# Nanobody substitutions against 4,4'-diaponeurosporenoate glycosyltransferase

Target, 4,4'-diaponeurosporenoate glycosyltransferase: MSVIERVGVVVPARDEAALLPRCLGALDAATEWLRVKRPHVRVSVMVVLDSCVDASAVAVGRHPDVLIAPTSAGNVGAARQTGVRRLVVAAAPDWFATTDADSAVPVDWLVHQVDAAASGLHLLLGTVVPDDTEITAPQFARWQARHSDGDGHGYVYGANLGFSRRALDATGGFRPLPAHEDVDFAERVKAVGLRWAASAALPVLTSARTIGRTPDGFAGYLRDDLDGRPVRGA

Starting nanobody (both chains numbered sequentially): QVQLVESGGGLVRPGGSLRLSCAASGSILRLRVVGWYRQAPGKQRELVARINYVGSTKYADSVKGRFTISRDNAKNAVYLQMNSLKPEDTAVYYCNAISFYSPSRDYWGQGTQVTVSS

A model of the two together, with the target as the first chain:
Amino acid sequence: MSVIERVGVVVPARDEAALLPRCLGALDAATEWLRVKRPHVRVSVMVVLDSCVDASAVAVGRHPDVLIAPTSAGNVGAARQTGVRRLVVAAAPDWFATTDADSAVPVDWLVHQVDAAASGLHLLLGTVVPDDTEITAPQFARWQARHSDGDGHGYVYGANLGFSRRALDATGGFRPLPAHEDVDFAERVKAVGLRWAASAALPVLTSARTIGRTPDGFAGYLRDDLDGRPVRGA
Amino acid sequence: QVQLVESGGGLVRPGGSLRLSCAASGSILRLRVVGWYRQAPGKQRELVARINYVGSTKYADSVKGRFTISRDNAKNAVYLQMNSLKPEDTAVYYCNAISFYSPSRDYWGQGTQVTVSS
């Protein structure tokens, strides 16, 4: 059983002024819930503002305890790497978790992360769920059919990823890849032989609406299903 | 396992109001989505309203502006406030939930009858 005392959360953000308040509000609720449930664990949240030209900095500024790191890389892997490196210096976390600025974590999320770490895991692979108010019922049903796996699922999502300081040190962290930087990191943690698990519990709610990001990403997937048929009988 | 129990159904005149409640066997904080469906005789079960854990709601077009779904964590309950009821709202109303911990499984209550008639 590992003792976990400090958790660092990295949130890469690029032009997310509209969704950052919900993201940070959810993290505030999860942090307060962790304080009640595991009072000796400290949480530091780092938002990495990557090439922002909107009011994202203003949105983060409304949360005075949130740490901020600017970058101009234009790359989510580089942004996550900046975030973890800055957190090592600022707070020396035992455990790291990532989510995205367009996402909202469940209230139990940090308790789940801490408990996974305390059980001896070095990597926790979570799942996501789209905000179904942003898509049609047929789009959501098609997403569910493709992503309805239980524990032991085969997915890696940067919006719901946890890892130990040892996993970070053993792998060097995130690379600035054009795509799949989260998969690359997870595979390198597995390759060094550290214990890991895939959990379907506590999926992170994520936005389905992203324009100009990655055409092969989650938002591009949903856009390709614009003509989906209604689900018959429910 | 999650058990859901509906209450608050009954007979009401057109234009009246009812408030349905859904109680869960455990904490509603463990529920990702809670919603209300209804089924009238000879018809398919249809979504009425649902609410997720961040407060986002979705309503059937036929009830928008008349029905309001809400959650109350302190009372551990989800409510459906039904105003301006019409005879077309007559149905058995079912509470439905999806758990954070069993995300591929829906849980259903036994239903409560709502009857709107003169």
């Amino acid at each position: 059983m590992s003792v976990i005392e400090r958790v660092g959360v990295v949130v890469p953000a690029r032009d997310e002024a509209a969704l950052l308040p919900r993201c940070l509000g959810a993290l505030d609720a999860a942090t307060e819930w962790l304080r009640v449930k595991r009072p000796h664990v400290r949480v530091s949240v780092m938002v990495v503002l990557d090439s922002c030209v909107d009011a994202s900095a203003v949105a983060v500024g409304r949360h005075p305890d949130v740490l901020i790191a600017p970058t101009s890389a234009g790359n989510v892997g580089a942004a996550r790497q900046t975030g973890v490196r800055r957190l090592v210096v600022a707070a020396a976390p035992d455990w790291f978790a990532t989510t995205d600025a367009d996402s909202a974590v469940p209230v139990d999320w940090l308790v789940h992360q801490v408990d996974a770490a305390a059980s001896g895991l070095h990597l926790l692979l979570g799942t996501v769920v789209p905000d179904d108010t942003e898509i049609t019922a047929p789009q959501f049903a098609r997403w569910q059919a493709r992503h309805s796996d239980g524990d032991g699922h085969g997915y890696v999502y940067g919006a719901n990823l946890g890892f130990s300081r040892r996993a970070l040190d053993a792998t060097g962290g995130f690379r600035p890849l054009p795509a799949h930087e989260d998969v690359d990191f997870a595979e390198r943690v597995k390759a060094v032989g550290l214990r890991w698990a895939a959990s379907a519990a506590l999926p992170v709610l994520t936005s389905a609406r992203t324009i100009g990001r990655t055409p092969d990403g989650f938002a591009g997937y949903l856009r390709d299903d614009l003509d989906g048929r209604p689900v018959r009988g429910a | 396992q999650v058990q859901l129990v509906e209450s608050g159904g009954g007979l009401v005149r057109p234009g009246g109001s009812l408030r349905l409640s859904c109680a869960a066997s455990g904490s509603i904080l463990r529920l990702r989505v809670v919603g209300w469906y209804r089924q009238a005789p000879g018809k398919q079960r249809e979504l009425v309203a649902r609410i997720n854990y961040v407060g986002s709601t979705k309503y059937a077009d036929s009830v928008k502006g008349r029905f309001t779904i809400s959650r109350d964590n302190a009372k551990n309950a989800v409510y459906l406030q039904m105003n301006s009821l019409k005879p077309e709202d007559t149905a058995v109303y079912y509470c439905n939930a999806i758990s954070f911990y069993s995300p591929s499984r829906d849980y259903w209550g036994q239903g409560t009858q709502v009857t709107v008639s003169s």

All structures and outcomes here are computed predictions, and none has been measured in the laboratory.

## S56T

How does S56T in CDR2 compare with the starting nanobody, the first reference?

Result: The candidate ranks lower and is set aside. Ser56 only grazes target Arg22, Asp131 and Thr133, yet with threonine the model cannot place the binder reliably. Such light contacts do not explain why one added methyl group matters.

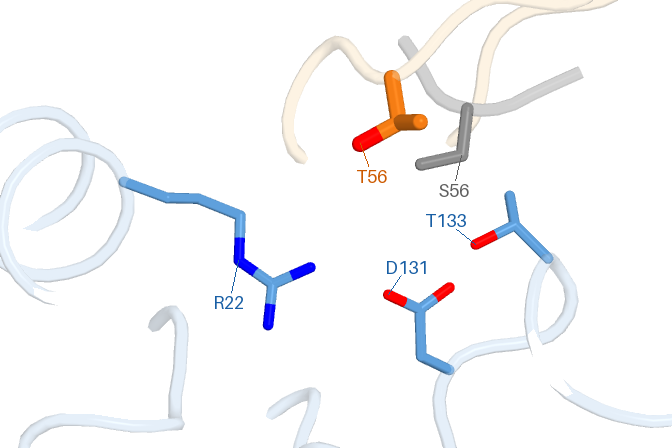
S56T beside target Arg22, Asp131 and Thr133, with the old side chain gray, the new one orange and target residues blue. Each close-up shows one of several predicted models, with close polar atoms joined by dashes; the text counts only contacts that most of the models share.

## R50N/Y53F/K58N

What follows from R50N/Y53F/K58N, all in CDR2?

Result: Predicted affinity decreases sharply, and the reference stays. Arg50 forms a salt bridge with target Asp132, which neutral asparagine cannot do. Phenylalanine lacks the hydroxyl with which Tyr53 bonds to the backbone of target Ala104 and Leu205, while Lys58 has only faint contacts to lose. No dependable pose emerges, and the three effects cannot be separated.

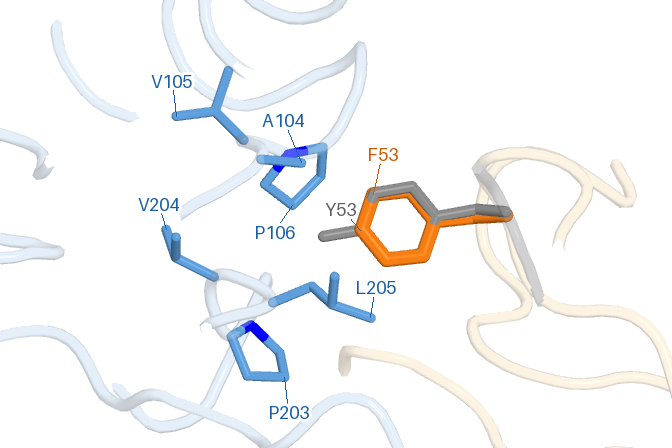
Y53F, overlaid on the earlier pose, near target Ala104, Val105, Pro106 and Leu205.

## Y53S/S56H

Is Y53S/S56H expected to help or hurt?

Result: It is expected to hurt badly and is dropped. Serine removes the ring that lies against target Val105, Pro106 and Leu205, and histidine adds bulk near target Arg22, Asp131 and Thr133. Either could account for the uncertain placement.

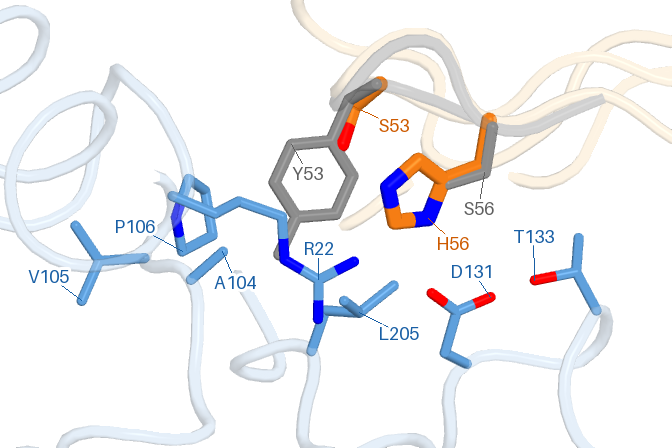
Y53S/S56H, overlaid on the earlier pose, near target Arg22, Pro106, Thr133 and Leu205.

## R32I/Y53F/R105Y

How does R32I/Y53F/R105Y, one substitution in each CDR, fare?

Result: This candidate ranks higher and becomes the reference. Ile32 keeps arginine's contact with target Val129, offering an uncharged partner to a nonpolar side chain. Phe53 gives up the hydrogen bonds but rests against target Pro106, Val204 and Leu205. Neither residue at binder position 105 holds a lasting contact.

The pose also moves: binder Arg30 gains a bond to the backbone of target Ala201, and binder Tyr101 loses its bond to target Asp108. A better nonpolar match is plausible, but no single substitution can take the credit.

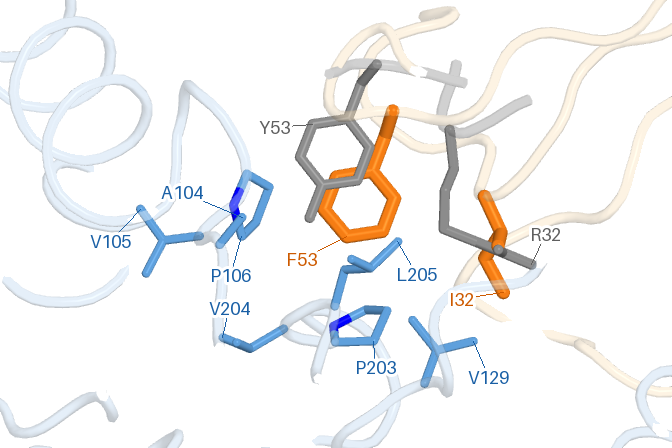
Y53F and R32I with target Pro106, Val129, Val204 and Leu205.

## R30N

What does R30N in CDR1 do?

Result: Predicted affinity increases greatly, and Asn30 is carried forward. Arg30 makes a salt bridge with target Asp108 and hydrogen bonds to target His112 and the Ala201 backbone, whereas asparagine merely brushes Asp108.

The binder settles differently, however. Its Phe53 gains target Ala104 and Val105, its Val33 meets target Asp132, and its Tyr101 again bonds to target Asp108. The long arginine may have been holding a less favorable arrangement in place.

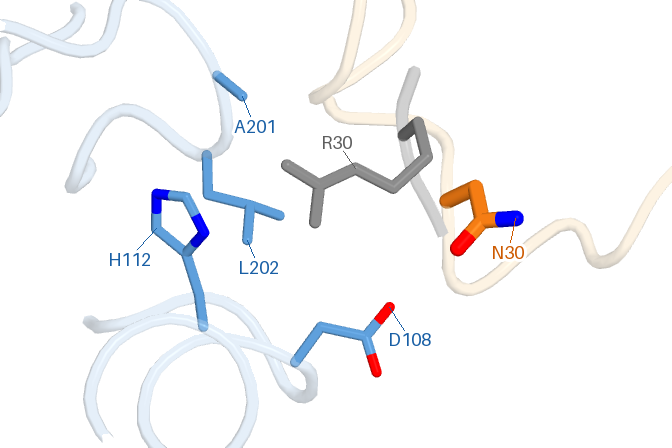
R30N with target Asp108, His112, Ala201 and Leu202.

## I32W/F53V/Y101L

Where does I32W/F53V/Y101L rank?

Result: Far lower, so it is discarded. Tryptophan is much bulkier than Ile32, which now touches target Pro203. Valine is smaller than the Phe53 ring spanning target Ala104, Val105, Pro106 and Leu205, and leucine cannot make Tyr101's hydrogen bond to target Asp108. With no settled pose, the cause remains open.

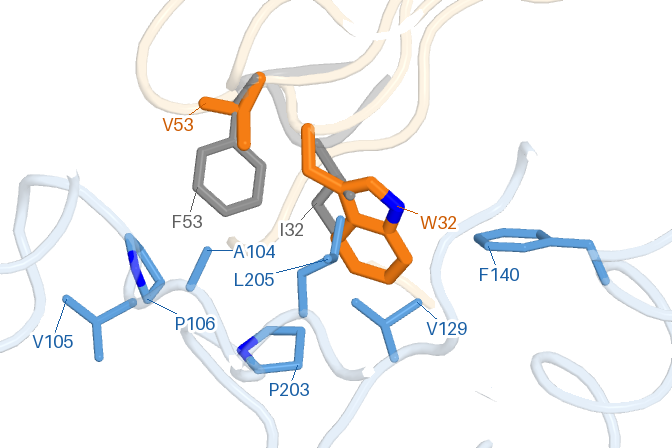
I32W/F53V, overlaid on the earlier pose, near target Pro106, Val129, Pro203 and Leu205.

## I98D/Y101R

What happens when I98D/Y101R puts two charges into CDR3?

Result: By the model, the candidate is much less likely to bind, and the reference holds. Ile98 lies against target Phe140, a poor neighbor for aspartate. Arginine could in principle pair with target Asp108, but it replaces a ring that contacts target Ala201 and Leu202. No convincing complex forms, perhaps because charges are costly on these nonpolar surfaces.

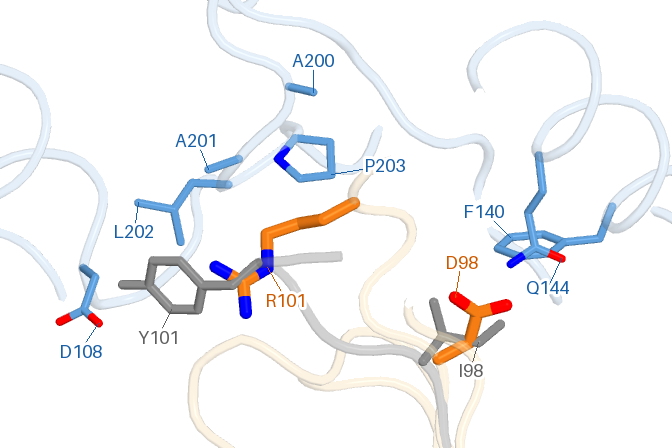
Y101R/I98D, overlaid on the earlier pose, near target Asp108, Phe140 and Leu202.

## S104A

Does S104A in CDR3 alter the prediction?

Result: Predicted affinity is essentially unchanged, and Ser104 stays. Alanine touches target Ser148 just as serine does, suggesting that the hydroxyl adds little. A contact between binder Ser56 and target Thr133 disappears without evident cost.

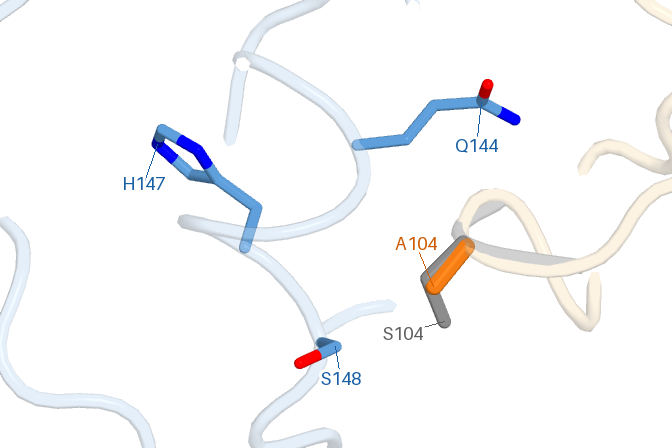
S104A with target Gln144, His147 and Ser148.

## T57H

And T57H, in CDR2?

Result: It ranks about level with the reference and is not adopted. Threonine and histidine both just skim target Thr133, so this position probably lies too near the rim for the larger side chain to matter.

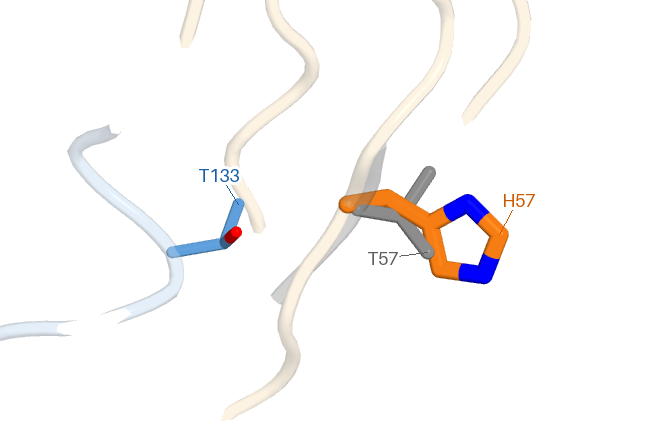
T57H beside target Thr133.

## I32L/Y101G

How does I32L/Y101G compare?

Result: The pair is expected to hurt greatly and is left behind; the pose is uncertain. Leucine is a modest change from Ile32 beside target Pro203. Glycine, however, erases Tyr101's bond to target Asp108 and its contacts with target Ala201 and Leu202, and may loosen CDR3. It is the likelier cause, although it is not tested alone.

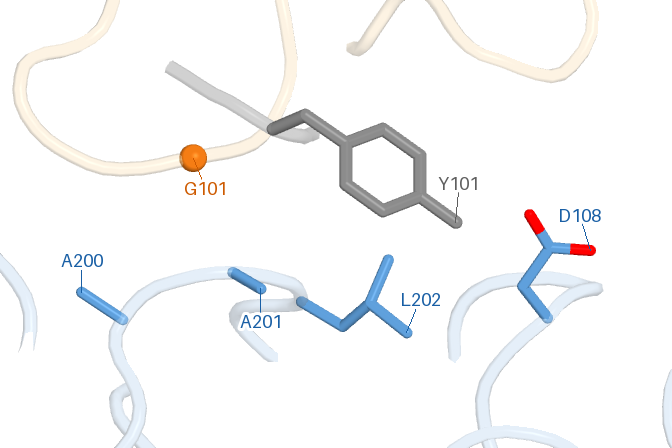
Y101G with target Asp108, Ala200, Ala201 and Leu202.

## I32R/F53Y/Y105R

What if I32R/F53Y/Y105R restores three starting residues while Asn30 remains?

Result: The candidate ranks far lower, and the reference is kept. Tyr53 recovers its bonds to the backbone of target Ala104 and Leu205, Arg32 touches target Val129, and Arg105 makes no stable contact. Meanwhile, binder Val33 and Asn52 lose their hold on target Asp132, and binder Phe100 loses target Pro203. The trio of Ile32, Phe53 and Tyr105 thus matters alongside Asn30, though each one's share is unknown.

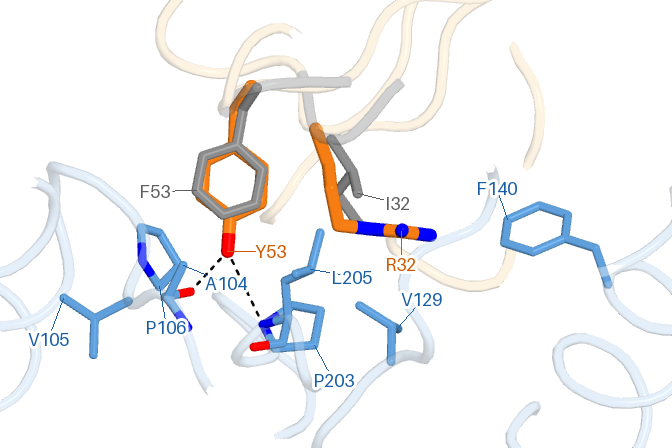
F53Y/I32R with target Ala104, Val129, Pro203 and Leu205.

## V34I/V54L

What comes of V34I/V54L, which adds a carbon at one position each in CDR1 and CDR2?

Result: The candidate is more likely to bind, by the model, and takes over as the reference. Leu54 retains valine's contact with target Arg22 and also reaches target Ala104. Binder position 34 has no persistent target contact either way, so any effect there is probably indirect.

Binder Ile32 regains target Val129 and binder Asn52 nestles against target Asp132, while binder Arg50 loses its salt bridge to that aspartate. Leucine's reach is a plausible explanation, but the two substitutions arrive together.

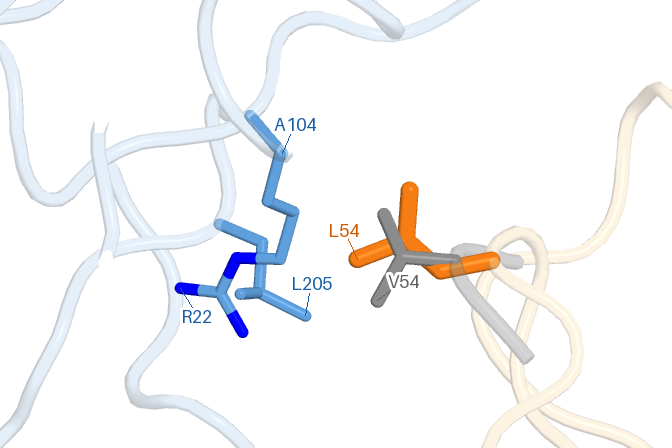
V54L with target Arg22, Ala104 and Leu205.

## F53Y/S56A/P103R

How does the model treat F53Y/S56A/P103R?

Result: Predicted affinity decreases steeply, and none of the three is kept. Tyrosine brings a hydroxyl to the ring beside target Ala104, Val105 and Leu205, and Ser56 has only a marginal contact with target Thr133 to lose. Pro103 leans on target Pro203 and bonds through its backbone to target Gln144, a geometry that flexible arginine might disturb. No reliable pose is available to distinguish these effects.

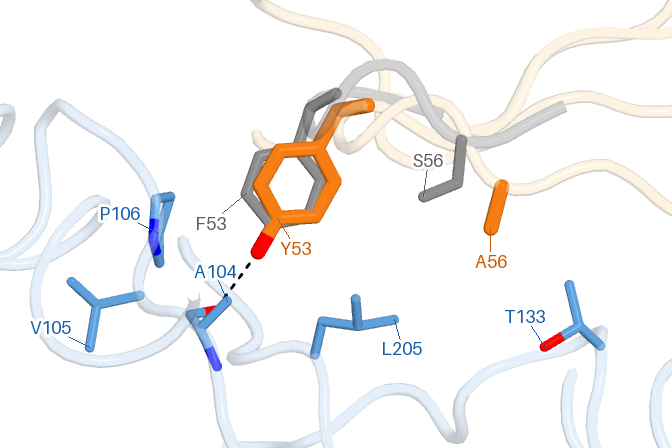
F53Y/S56A with target Ala104, Val105, Thr133 and Leu205.

## F53Y/K58E

Does F53Y/K58E help or hurt?

Result: It is expected to hurt severely, leaving the reference in place. Lys58 bonds to the backbone of target Ile135. Glutamate cannot donate that bond and brings negative charge toward the loop carrying target Asp131 and Asp132. The binder's position is unresolved, and the added hydroxyl at its residue 53 may also contribute.

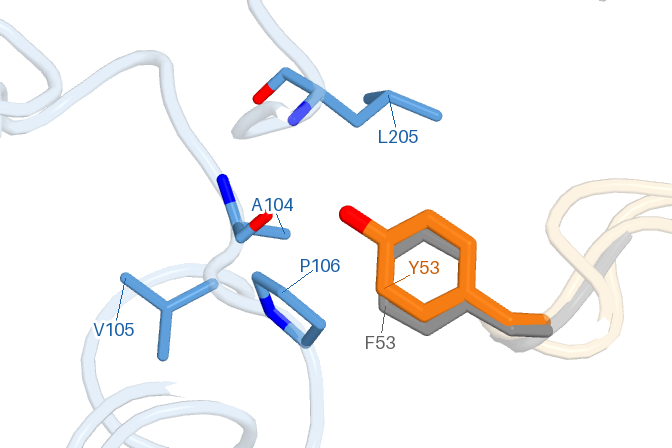
F53Y, overlaid on the earlier pose, near target Ala104, Val105, Pro106 and Leu205.

## L54Y/K58V

What is the effect of L54Y/K58V in CDR2?

Result: This candidate ranks much lower and is passed over. Tyr54 forms hydrogen bonds with target Arg22 and Asp131 and touches target Leu205, but gives up leucine's contact with target Ala104. Val58 meets target Thr133 in place of lysine's bond to the Ile135 backbone. The new hydrogen bonds do not rescue the pair, and either substitution could be responsible.

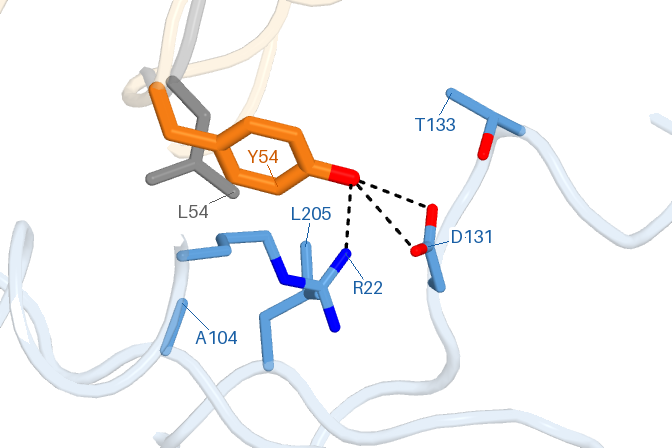
L54Y with target Arg22, Ala104, Asp131 and Leu205.

## N52G

How does N52G in CDR2 fare?

Result: By the model, binding is far less likely, so Asn52 remains. Its side chain both hydrogen-bonds to target Asp132 and lies against it. Glycine can do neither, and no trustworthy pose is found. This lone substitution suggests that the asparagine anchors CDR2, supports its shape, or both.

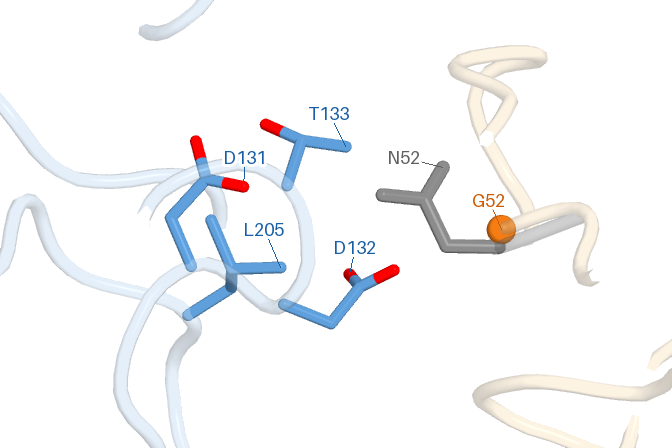
N52G, overlaid on the earlier pose, near target Asp131, Asp132 and Thr133.

## F100V

What does F100V do in CDR3?

Result: Predicted affinity decreases substantially, and Phe100 is retained. Valine preserves the backbone hydrogen bond to target Leu202 and the contacts with target Pro106 and Leu202, but no longer reaches target Pro203. Binder Asn52 also loses its close fit against target Asp132. Gains elsewhere, including binder Arg50's salt bridge to Asp132, do not compensate, which suggests that the ring's broad coverage matters more.

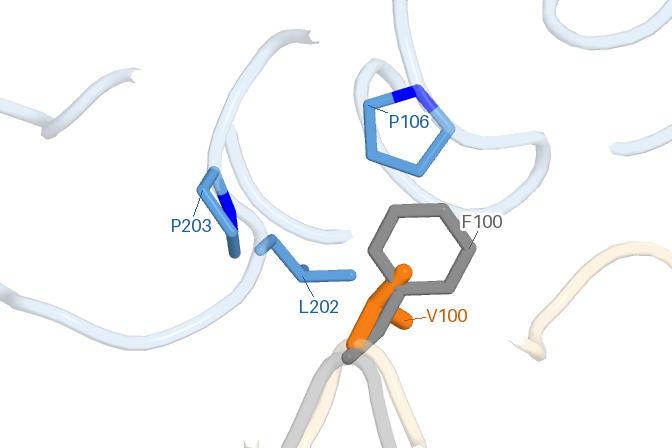
F100V with target Pro106, Leu202 and Pro203.

## The resulting design

The best design carries R30N/R32I/V34I/Y53F/V54L/R105Y. It ranks far higher than the start, and its modelled interface is confident.

Final nanobody: QVQLVESGGGLVRPGGSLRLSCAASGSILNLIVIGWYRQAPGKQRELVARINFLGSTKYADSVKGRFTISRDNAKNAVYLQMNSLKPEDTAVYYCNAISFYSPSYDYWGQGTQVTVSS

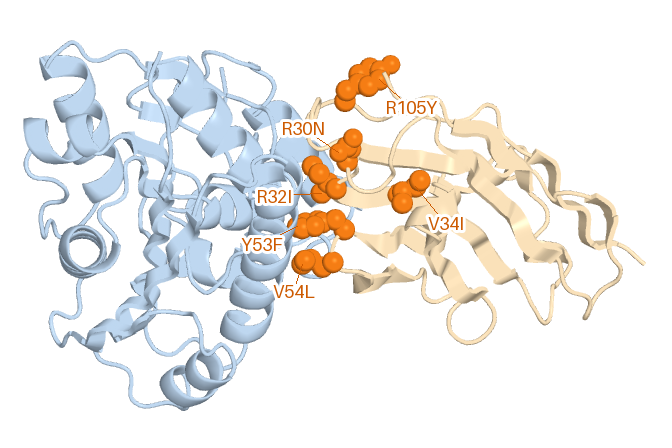
The whole final complex, with the target pale blue, the binder pale orange and side chains that differ from the start as orange spheres.

## What this target wants

The predictions favor broad nonpolar coverage of the target's Ala104–Pro106 and Leu202–Leu205 stretches. Binder Phe100 and Phe53 supply it with aromatic rings, and the case for Phe100 rests on a direct test. Aliphatic side chains surround them: Ile32 against target Val129, Leu54 against target Arg22 and Ala104, and Ile98 against target Phe140.

A few polar links complete the modelled interface. Binder Asn52 at target Asp132 is the best supported. Binder Tyr101 bonds to target Asp108, Lys58 to the backbone of target Ile135, and Pro103 and Asp106 to target Gln144. Every candidate replacing Tyr101, Lys58 or Pro103 ranks far lower, though always with other substitutions present.

On the binder, the predictions favor asparagine over arginine at position 30 and serine over threonine at 56, while tolerating His57 and Ala104. They argue against shrinking Asn52 or Phe100 and, less directly, against charges at 98 and 101 or tyrosine at 53 and 54. An added salt bridge or hydrogen bond is no assurance of higher predicted affinity here, since several lower-ranking candidates gain one.